User: What is the target?

Expert: It is a Bacteroidota protein containing a co-chaperone DjlA N-terminal domain, possibly shown here as just one domain.

User: Where is the site? Here are the sequences.

Target: MDSKIALIKLYYLLVHADGEVNEREVTLGNHMTQVEGILESDFKSILESLKDRDRETIFSEGVAALKKLDHQKKVRYVAWLCLVANADGFMDKAEWQFIYKIYNTELKLNLDEIMKVQKELLTLTTKRTLSFSILL

Starting minibinder, 81 residues: QDLEEAIEELEELAEFIREQLERFEKFEEENREEIERFRKNPDGEDPFDRDFFRVHRFMKDYLEFLLEELEAFLAKLEAEQ

Backbone model:
């Protein structure tokens, strides 16, 4: 659960970076929780608990927890953050600065591995959308 | 859900993707010189900007692929109406 809380914390910071959370970020957040085995009630409860907390503290707690994970999970969680940052199709430089600080500065991960996993998660998400339309 | 709802939802997704591709093309035009320097010498650029352009290109390529697949699928569905 500590690892899943870390993912939720960093998701929260990312989607609230500009003060507004768009519908596609919410949809991807819900997909993320489903794929990662996070109960919807836990997701909502943890997000609510973060609303009045200091952003720097949330960040340091999230990153510290990520550092304890195995390599594959680190890459996977950062790939989710990239996916969320691209939820409306375009990532601005502020969102990239946030992602870059996590994967490069804090975790020292390889972007090529992250992009590979991001593609896998994108494919999974897209297939669900298209499969719904085929079920006529 | 019926075929008409599915077509409408997929058409809305296609239009959203087209709008994002316009943003990507505008971004590429605005950053033309930096992107060309990255293409010619990827190891010589600032890693922050280099990797930013790599992620953008990756997403643009994916959206182009997705739109192509989506339009083909829509054409098939609309022919069945």
């Amino acid at each position: 659960m500590d690892s899943k809380i870390a993912l939720i914390k960093l998701y929260y910071l990312l989607v609230h970076a500009d003060g507004e959370v768009n519908e596609r970020e919410v949809t991807l957040g819900n997909h993320m929780t489903q794929v990662e085995g996070i109960l919807e009630s836990d997701f909502k409860s943890i997000l609510e608990s973060l609303k009045d907390r200091d952003r720097e503290t949330i960040f340091s707690e999230g990153v510290a927890a990520l550092k304890k994970l195995d390599h594959q999970k680190k890459v996977r969680y950062v790939a989710w953050l990239c996916l969320v940052a691209n939820a409306d199709g375009f990532m601005d430089k502020a969102e990239w600065q946030f992602i870059y600080k996590i994967y490069n500065t804090e975790l020292k991960l390889n972007l090529d591995e992250i992009m590979k996993v991001q593609k896998e998660l994108l494919t999974l998400t897209t297939k669900r959308t298209l499969s719904f339309s085929i079920l006529l | 859900q019926d075929l008409e709802e599915a077509i409408e939802e997929l058409e809305e997704l296609a239009e959203f993707i087209r709008e994002q591709l316009e943003r990507f093309e505008k971004f590429e035009e605005e950053n033309r010189e930096e992107i060309e320097r990255f293409r010619k010498n990827p190891d010589g650029e600032d890693p922050f900007d280099r990797d930013f352009f790599r992620v953008h290109r990756f997403m643009k390529d994916y959206l182009e692929f997705l739109l192509e697949e989506l339009e083909a699928f829509l054409a098939k569905l609309e022919a069945e109406q």

Expert: The site spans target helices bearing Trp96, Tyr100, Leu111, Met115 and Leu122, the loop around Phe90, and the C-terminal tail. The binder's second helix lies against those helices, while its first reaches the loop and tail. All structures and outcomes here are computed, and none has been checked by experiment.

User: What does E9Q/F24W/D51Q do to the starting design?

Expert: Predicted affinity falls sharply. Binder Gln51, in the second helix, stays against target Trp96 and Leu111 but lacks the aspartate's hydrogen bond to Tyr103. In the first helix, Trp24 adds a hydrogen bond to the backbone of target Gly89, and Gln9 only grazes the tail. No single mutation can be blamed.

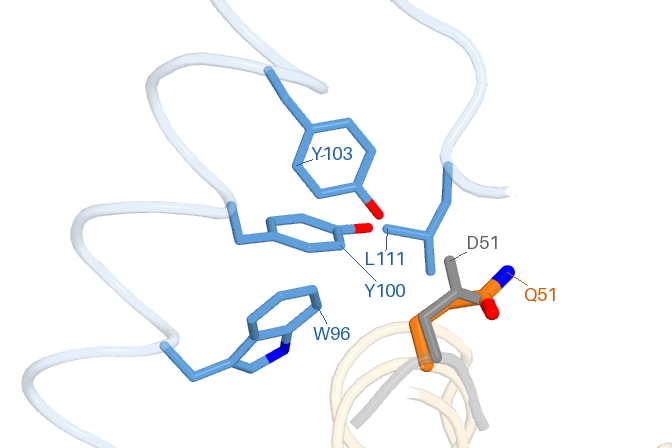
D51Q near target Trp96, Tyr103 and Leu111, with the old side chain gray, the new one orange and target residues blue. Each close-up shows one of several predicted models, with close polar atoms joined by dashes; the description keeps to bonds found in a majority of the models.

User: And Q1P?

Expert: Computed binding holds steady. Proline at the binder's tip touches target Leu135 and Leu136, where glutamine has no lasting contact, but this brings no evident benefit. The starting design remains the baseline, the best so far.

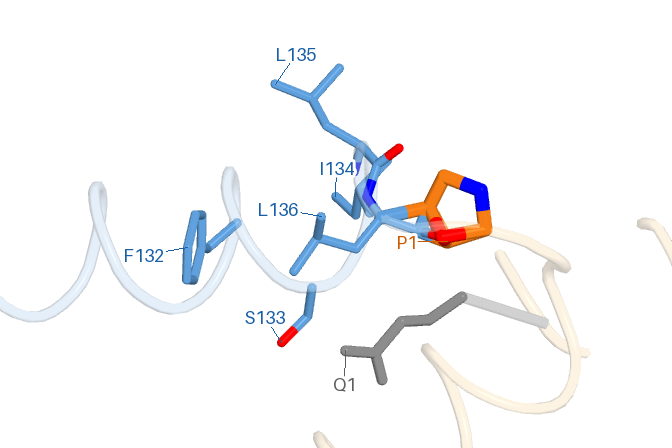
Q1P beside target residues Phe132 to Leu136.

User: How does D51K/H56M/Y62I fare?

Expert: Computed binding goes far down. These second-helix mutations remove the hydrogen bonds from binder Asp51 to target Tyr103, His56 to the Met91 backbone, and Tyr62 to Thr126 and the Leu122 backbone. Lys51 also leaves target Trp96. The combined losses may explain the drop.

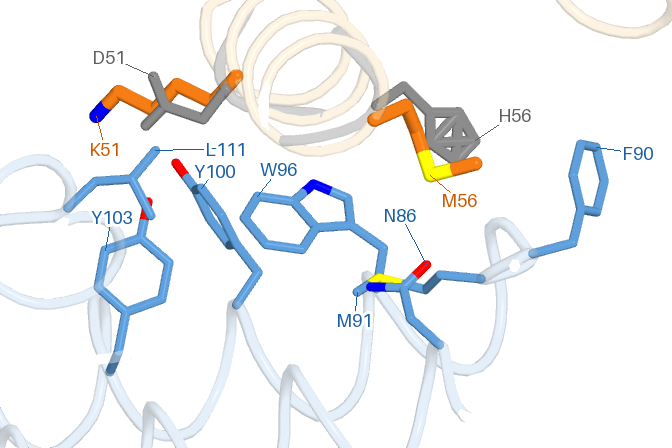
D51K and H56M near target Phe90, Met91, Trp96 and Tyr103.

User: What about Q1M/L13D/L77Y?

Expert: Predicted affinity is about the same, so the baseline stays. Binder positions 1 and 77 have no stable target contact before or after. Position 13 only brushes target Arg24 and the tail as either leucine or aspartate, which may be why a charge is tolerated.

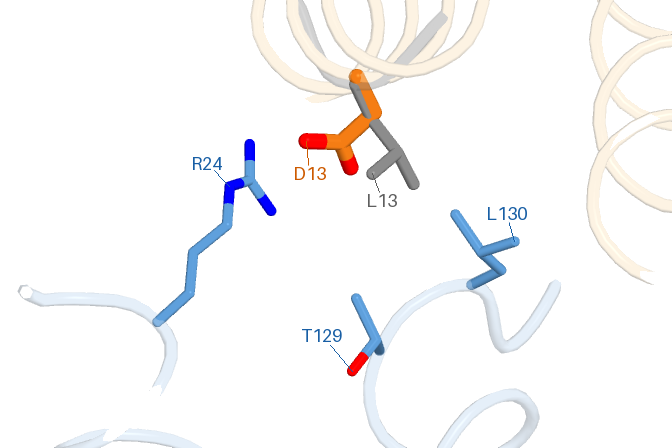
L13D near target Arg24, Thr129 and Leu130.

User: What happens with M59F?

Expert: There is no real change in computed binding. The binder's new ring keeps methionine's contacts with target Asn86 and Leu122 and adds Leu83 and Gln118. However, binder Tyr62 loses its backbone hydrogen bond to target Leu122, so gains and losses may cancel. The mutation is set aside.

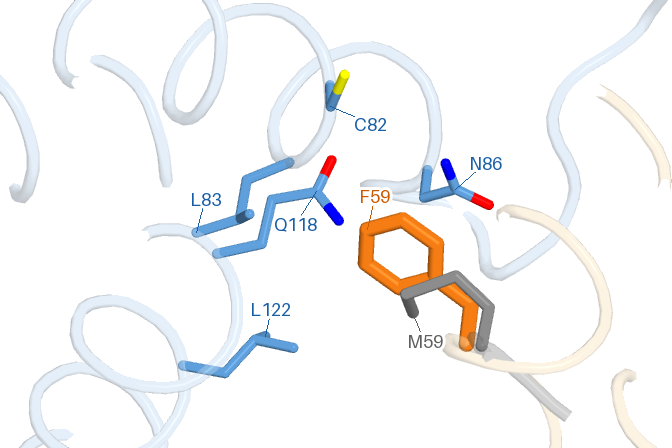
M59F among target Leu83, Asn86, Gln118 and Leu122.

User: And D51E?

Expert: Predicted affinity rises, and this becomes the baseline. Glutamate still rests against target Trp96 and Leu111, though without the hydrogen bond to Tyr103. The binder shifts: its Glu9 now hydrogen-bonds to target Ser131, and its Leu10 and Leu13 meet Leu130, while its His56 leaves Met91. The longer acid may favor a placement that engages the tail better.

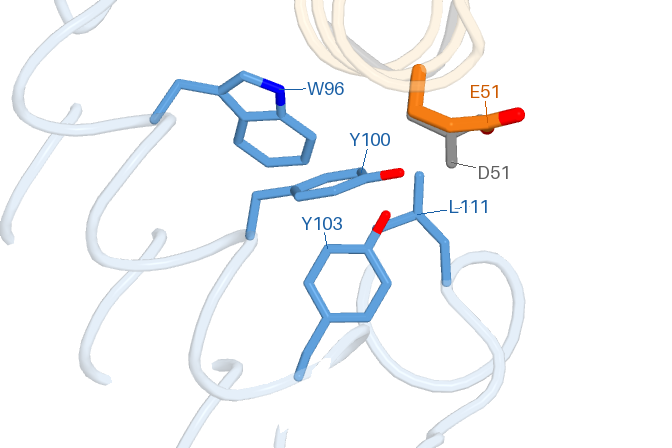
D51E beside target Trp96, Tyr103 and Leu111.

User: What does M59F do on this baseline?

Expert: Here computed binding goes down. Phenylalanine trades methionine's contact with target Gln118 for Leu83, Asn86 and Leu122. The binder moves, losing the links from its Glu9 and Leu13 to the tail and the salt bridge from its Glu19 to target Arg24. A rigid ring seems tolerable in the earlier placement but less suited to this one.

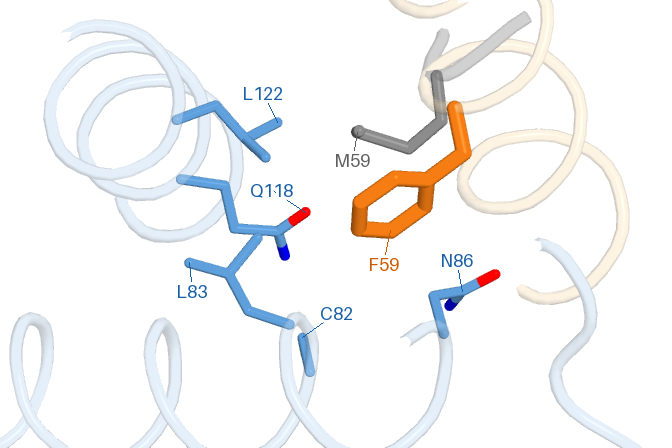
M59F near target Leu83, Asn86, Gln118 and Leu122.

User: How about F48E?

Expert: It brings a large fall in predicted affinity. Binder Phe48, early in the second helix, lies against target Trp96, Gln97 and Tyr100. Glutamate keeps the backbone hydrogen bond to Trp96, but of that packing only Tyr100 remains. This aromatic patch probably needs a nonpolar cover.

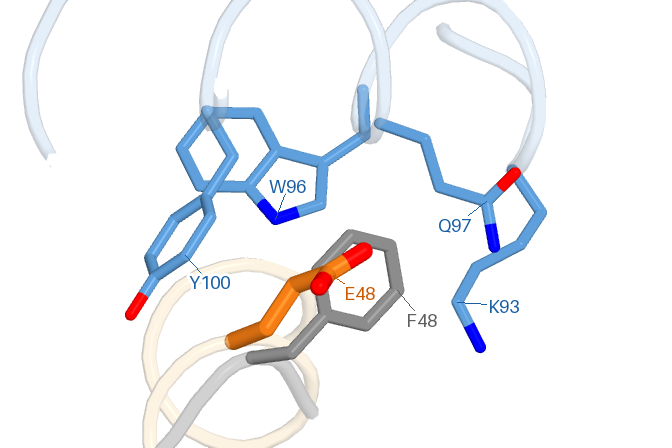
F48E against target Trp96, Gln97 and Tyr100.

User: And F24M/F48D/M59R?

Expert: Computed binding goes down steeply. The variant has no reliable placement, so its contacts cannot be read. It removes the binder rings facing target Phe90 and Trp96 and puts a charge where Met59 meets target Gln118. Asp48 may share the trouble of Glu48, but this step cannot show that.

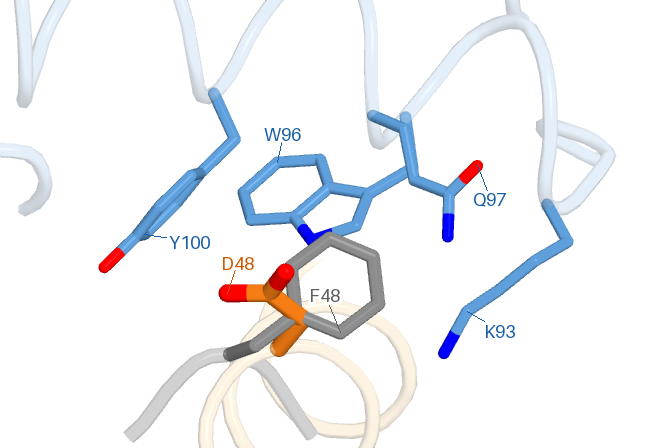
F48D with target Lys93, Trp96, Gln97 and Tyr100.

User: What does Q1P do with Glu51 in place?

Expert: Predicted affinity hardly moves, and the baseline stands. The previously free binder tip now touches target Phe132, a different tail residue from before, suggesting that proline has no fixed niche.

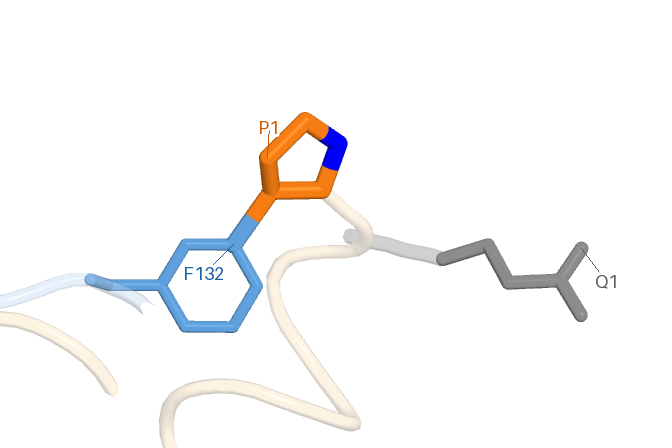
Q1P near target Phe132, with the old binder laid onto the new pose.

User: What about E51Y?

Expert: Predicted affinity falls a long way. Where the binder's glutamate fits against target Trp96 and Leu111, a bulky ring may lack room, or the charge may be missed. The modelled complex is too uncertain to say which.

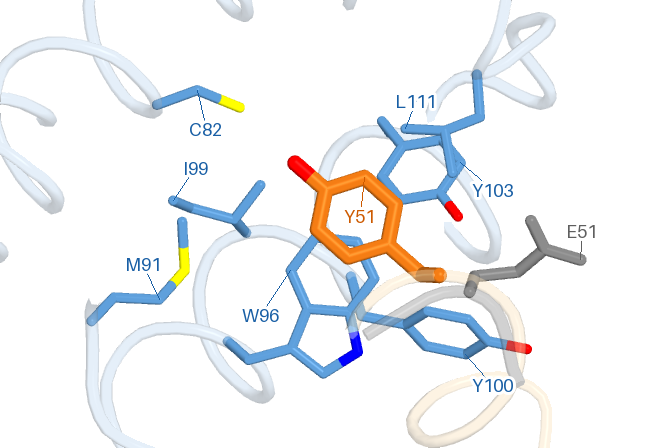
E51Y near target Trp96, Tyr103 and Leu111, with the variant laid onto the earlier design's pose.

User: How does A6T/F24M/F48L turn out?

Expert: Computed binding goes down markedly. Binder position 6 swaps contact with target Phe132 for a hydrogen bond to the Ser133 backbone, and Glu9 switches from target Ser131 to Ser133. Met24 keeps target Gly89 but loses Phe90, while Leu48 retains phenylalanine's partners. That points tentatively to the first-helix mutations.

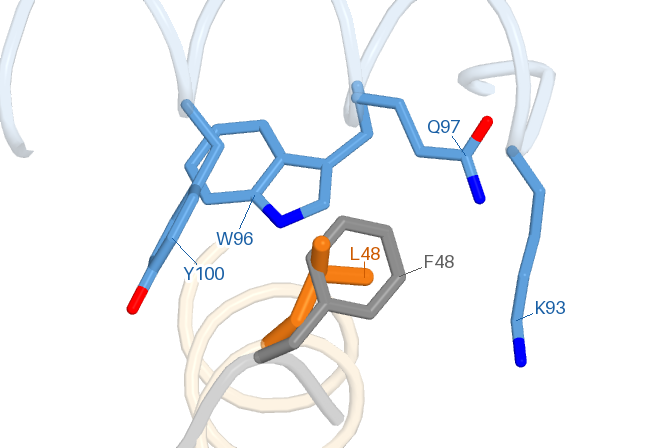
F48L beside target Trp96, Gln97 and Tyr100.

User: And E9W/E51D/Y62K?

Expert: The result is a steep fall in predicted affinity. Binder Trp9 touches target Thr129 but loses glutamate's hydrogen bonding to Ser131. Lys62 gives up tyrosine's bond to target Thr123 and brings a like charge near Lys119. Asp51 regains target Tyr103 but undoes the earlier helpful mutation. Each could contribute.

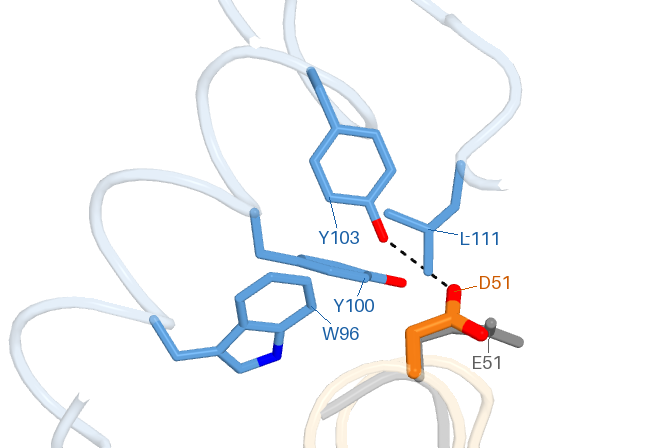
E51D near target Trp96, Tyr103 and Leu111.

User: What comes of F16E?

Expert: Computed binding stays level, and the baseline is unchanged. The first-helix phenylalanine leans on target Arg24, whereas glutamate merely skims it. The ring appears dispensable, and the acid forms no steady salt bridge here.

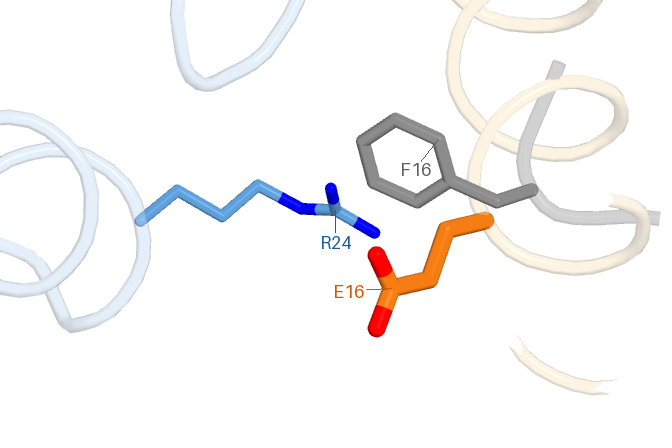
F16E next to target Arg24.

User: What about Q1P/F16E/F52Y?

Expert: Computed binding goes up, and all three are carried forward. Binder Tyr52 keeps phenylalanine's contacts from target Phe90 to Lys93 and with Trp96, and adds hydrogen bonds to the Met91 and Lys93 backbone. Glu16 forms a salt bridge with target Arg128, and Pro1 just brushes Leu130. Since Q1P and F16E are each neutral alone, the tyrosine is the likeliest cause, though it may depend on them.

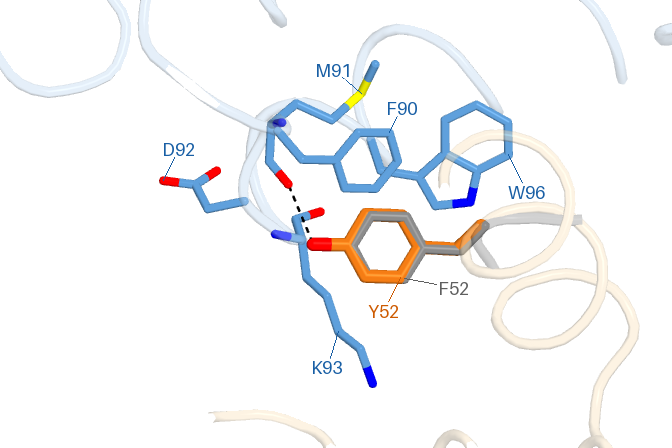
F52Y against target Phe90, Met91, Asp92, Lys93 and Trp96.

User: And F48L alone?

Expert: Predicted affinity is essentially unchanged, so Phe48 stays. The binder's leucine covers the same target Trp96, Gln97 and Tyr100 and keeps the backbone hydrogen bond. Given the result with glutamate, hydrophobic character seems to matter more than aromaticity.

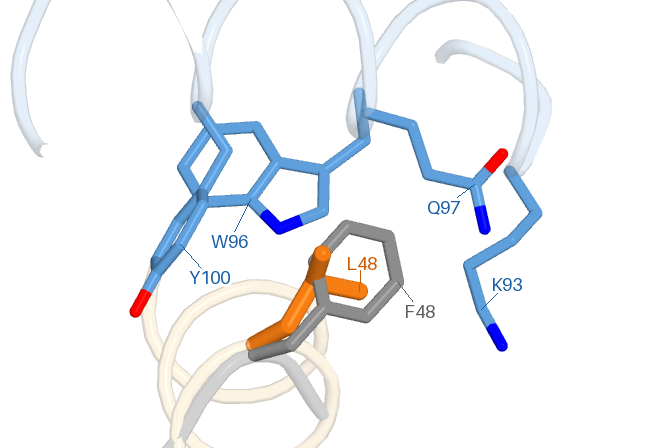
F48L over target Trp96, Gln97 and Tyr100.

User: What does L10W/E51P/V55Y do?

Expert: Predicted affinity falls heavily. Binder Trp10 loses leucine's contact with target Phe132, and Pro51 loses Leu111 and may distort its helix. Tyr55 hydrogen-bonds to target Asn86 and Gln118 but gives up valine's contacts with Phe90 and Leu111. The binder shifts, perhaps to accommodate the added bulk, though the effects cannot be separated.

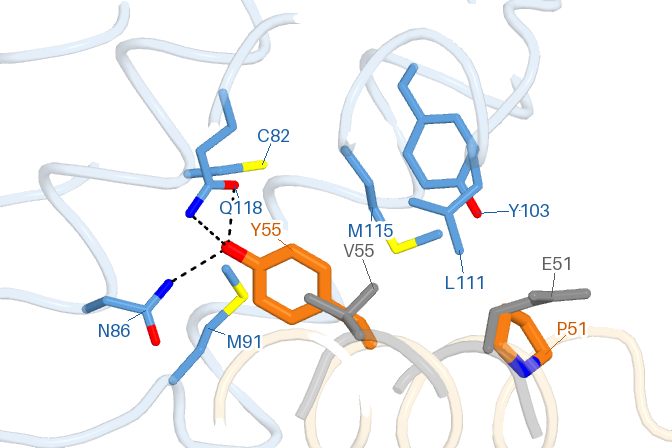
V55Y and E51P near target Asn86, Leu111, Met115 and Gln118.

User: And R23N/F24A/E80L?

Expert: Computed binding goes up, making this the baseline. Binder Arg23 has a salt bridge to target Asp88 but sits near the like-charged Arg24. Asn23 instead hydrogen-bonds to the Asp88 backbone and touches Phe90. Ala24 largely withdraws from the target loop, and position 80 remains out of contact. Binder Glu16 now pairs with target Arg24, and Leu10 and Leu13 regain Leu130. Less repulsion and less bulk may both help, but neither is isolated.

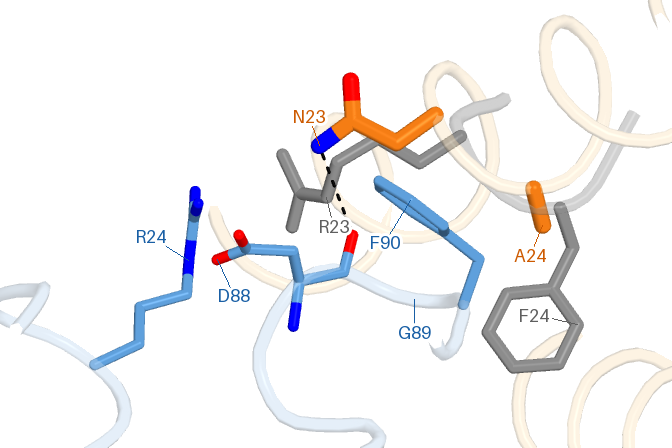
R23N and F24A beside target Arg24, Asp88, Gly89 and Phe90.

User: Which design is best overall?

Expert: The one carrying Q1P/F16E/R23N/F24A/D51E/F52Y/E80L. Its predicted affinity is far above the start's, and its interface is modelled with confidence.

Final sequence: PDLEEAIEELEELAEEIREQLENAEKFEEENREEIERFRKNPDGEDPFDREYFRVHRFMKDYLEFLLEELEAFLAKLEALQ

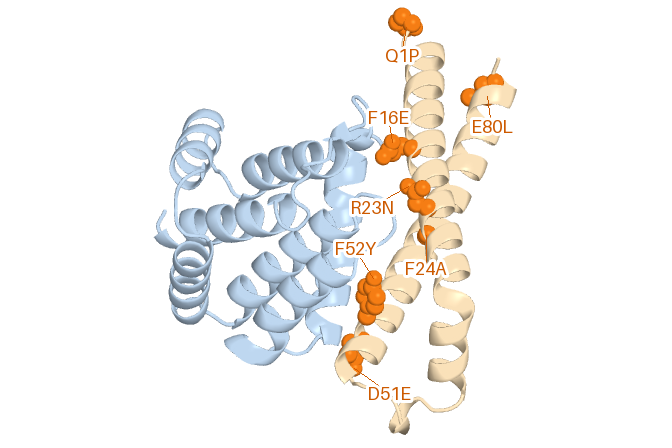
The final complex, with the target pale blue, the binder pale orange and side chains that differ from the start as orange spheres.

User: What does this target want from a binder?

Expert: The predictions favor a second helix that covers the surface around target Trp96. Binder position 48 suits a hydrophobic residue, phenylalanine or leucine. Position 51 does best with glutamate, and position 52 appears to suit tyrosine, whose hydroxyl can reach the target backbone. Binder Val55, Phe58, Met59 and Tyr62 continue the packing across target Leu111, Met115 and Leu122, while binder Asp49 and Arg54 pair with target Lys93 and Asp112.

On the first helix, the favored design offers acids at 16 and 19 to target Arg24, and asparagine at 23 with alanine at 24 to the Phe90 loop. Binder Ala6, Glu9, Leu10 and Leu13 hold the tail around target Leu130 to Phe132.

The predictions argue against an acid at binder position 48, tyrosine at 51 and, once Glu51 is present, phenylalanine at 59. Less certainly, since the evidence comes from combined mutations, they also discourage proline at 51, bulk at 55, and positive charges facing target Arg24 or Lys119.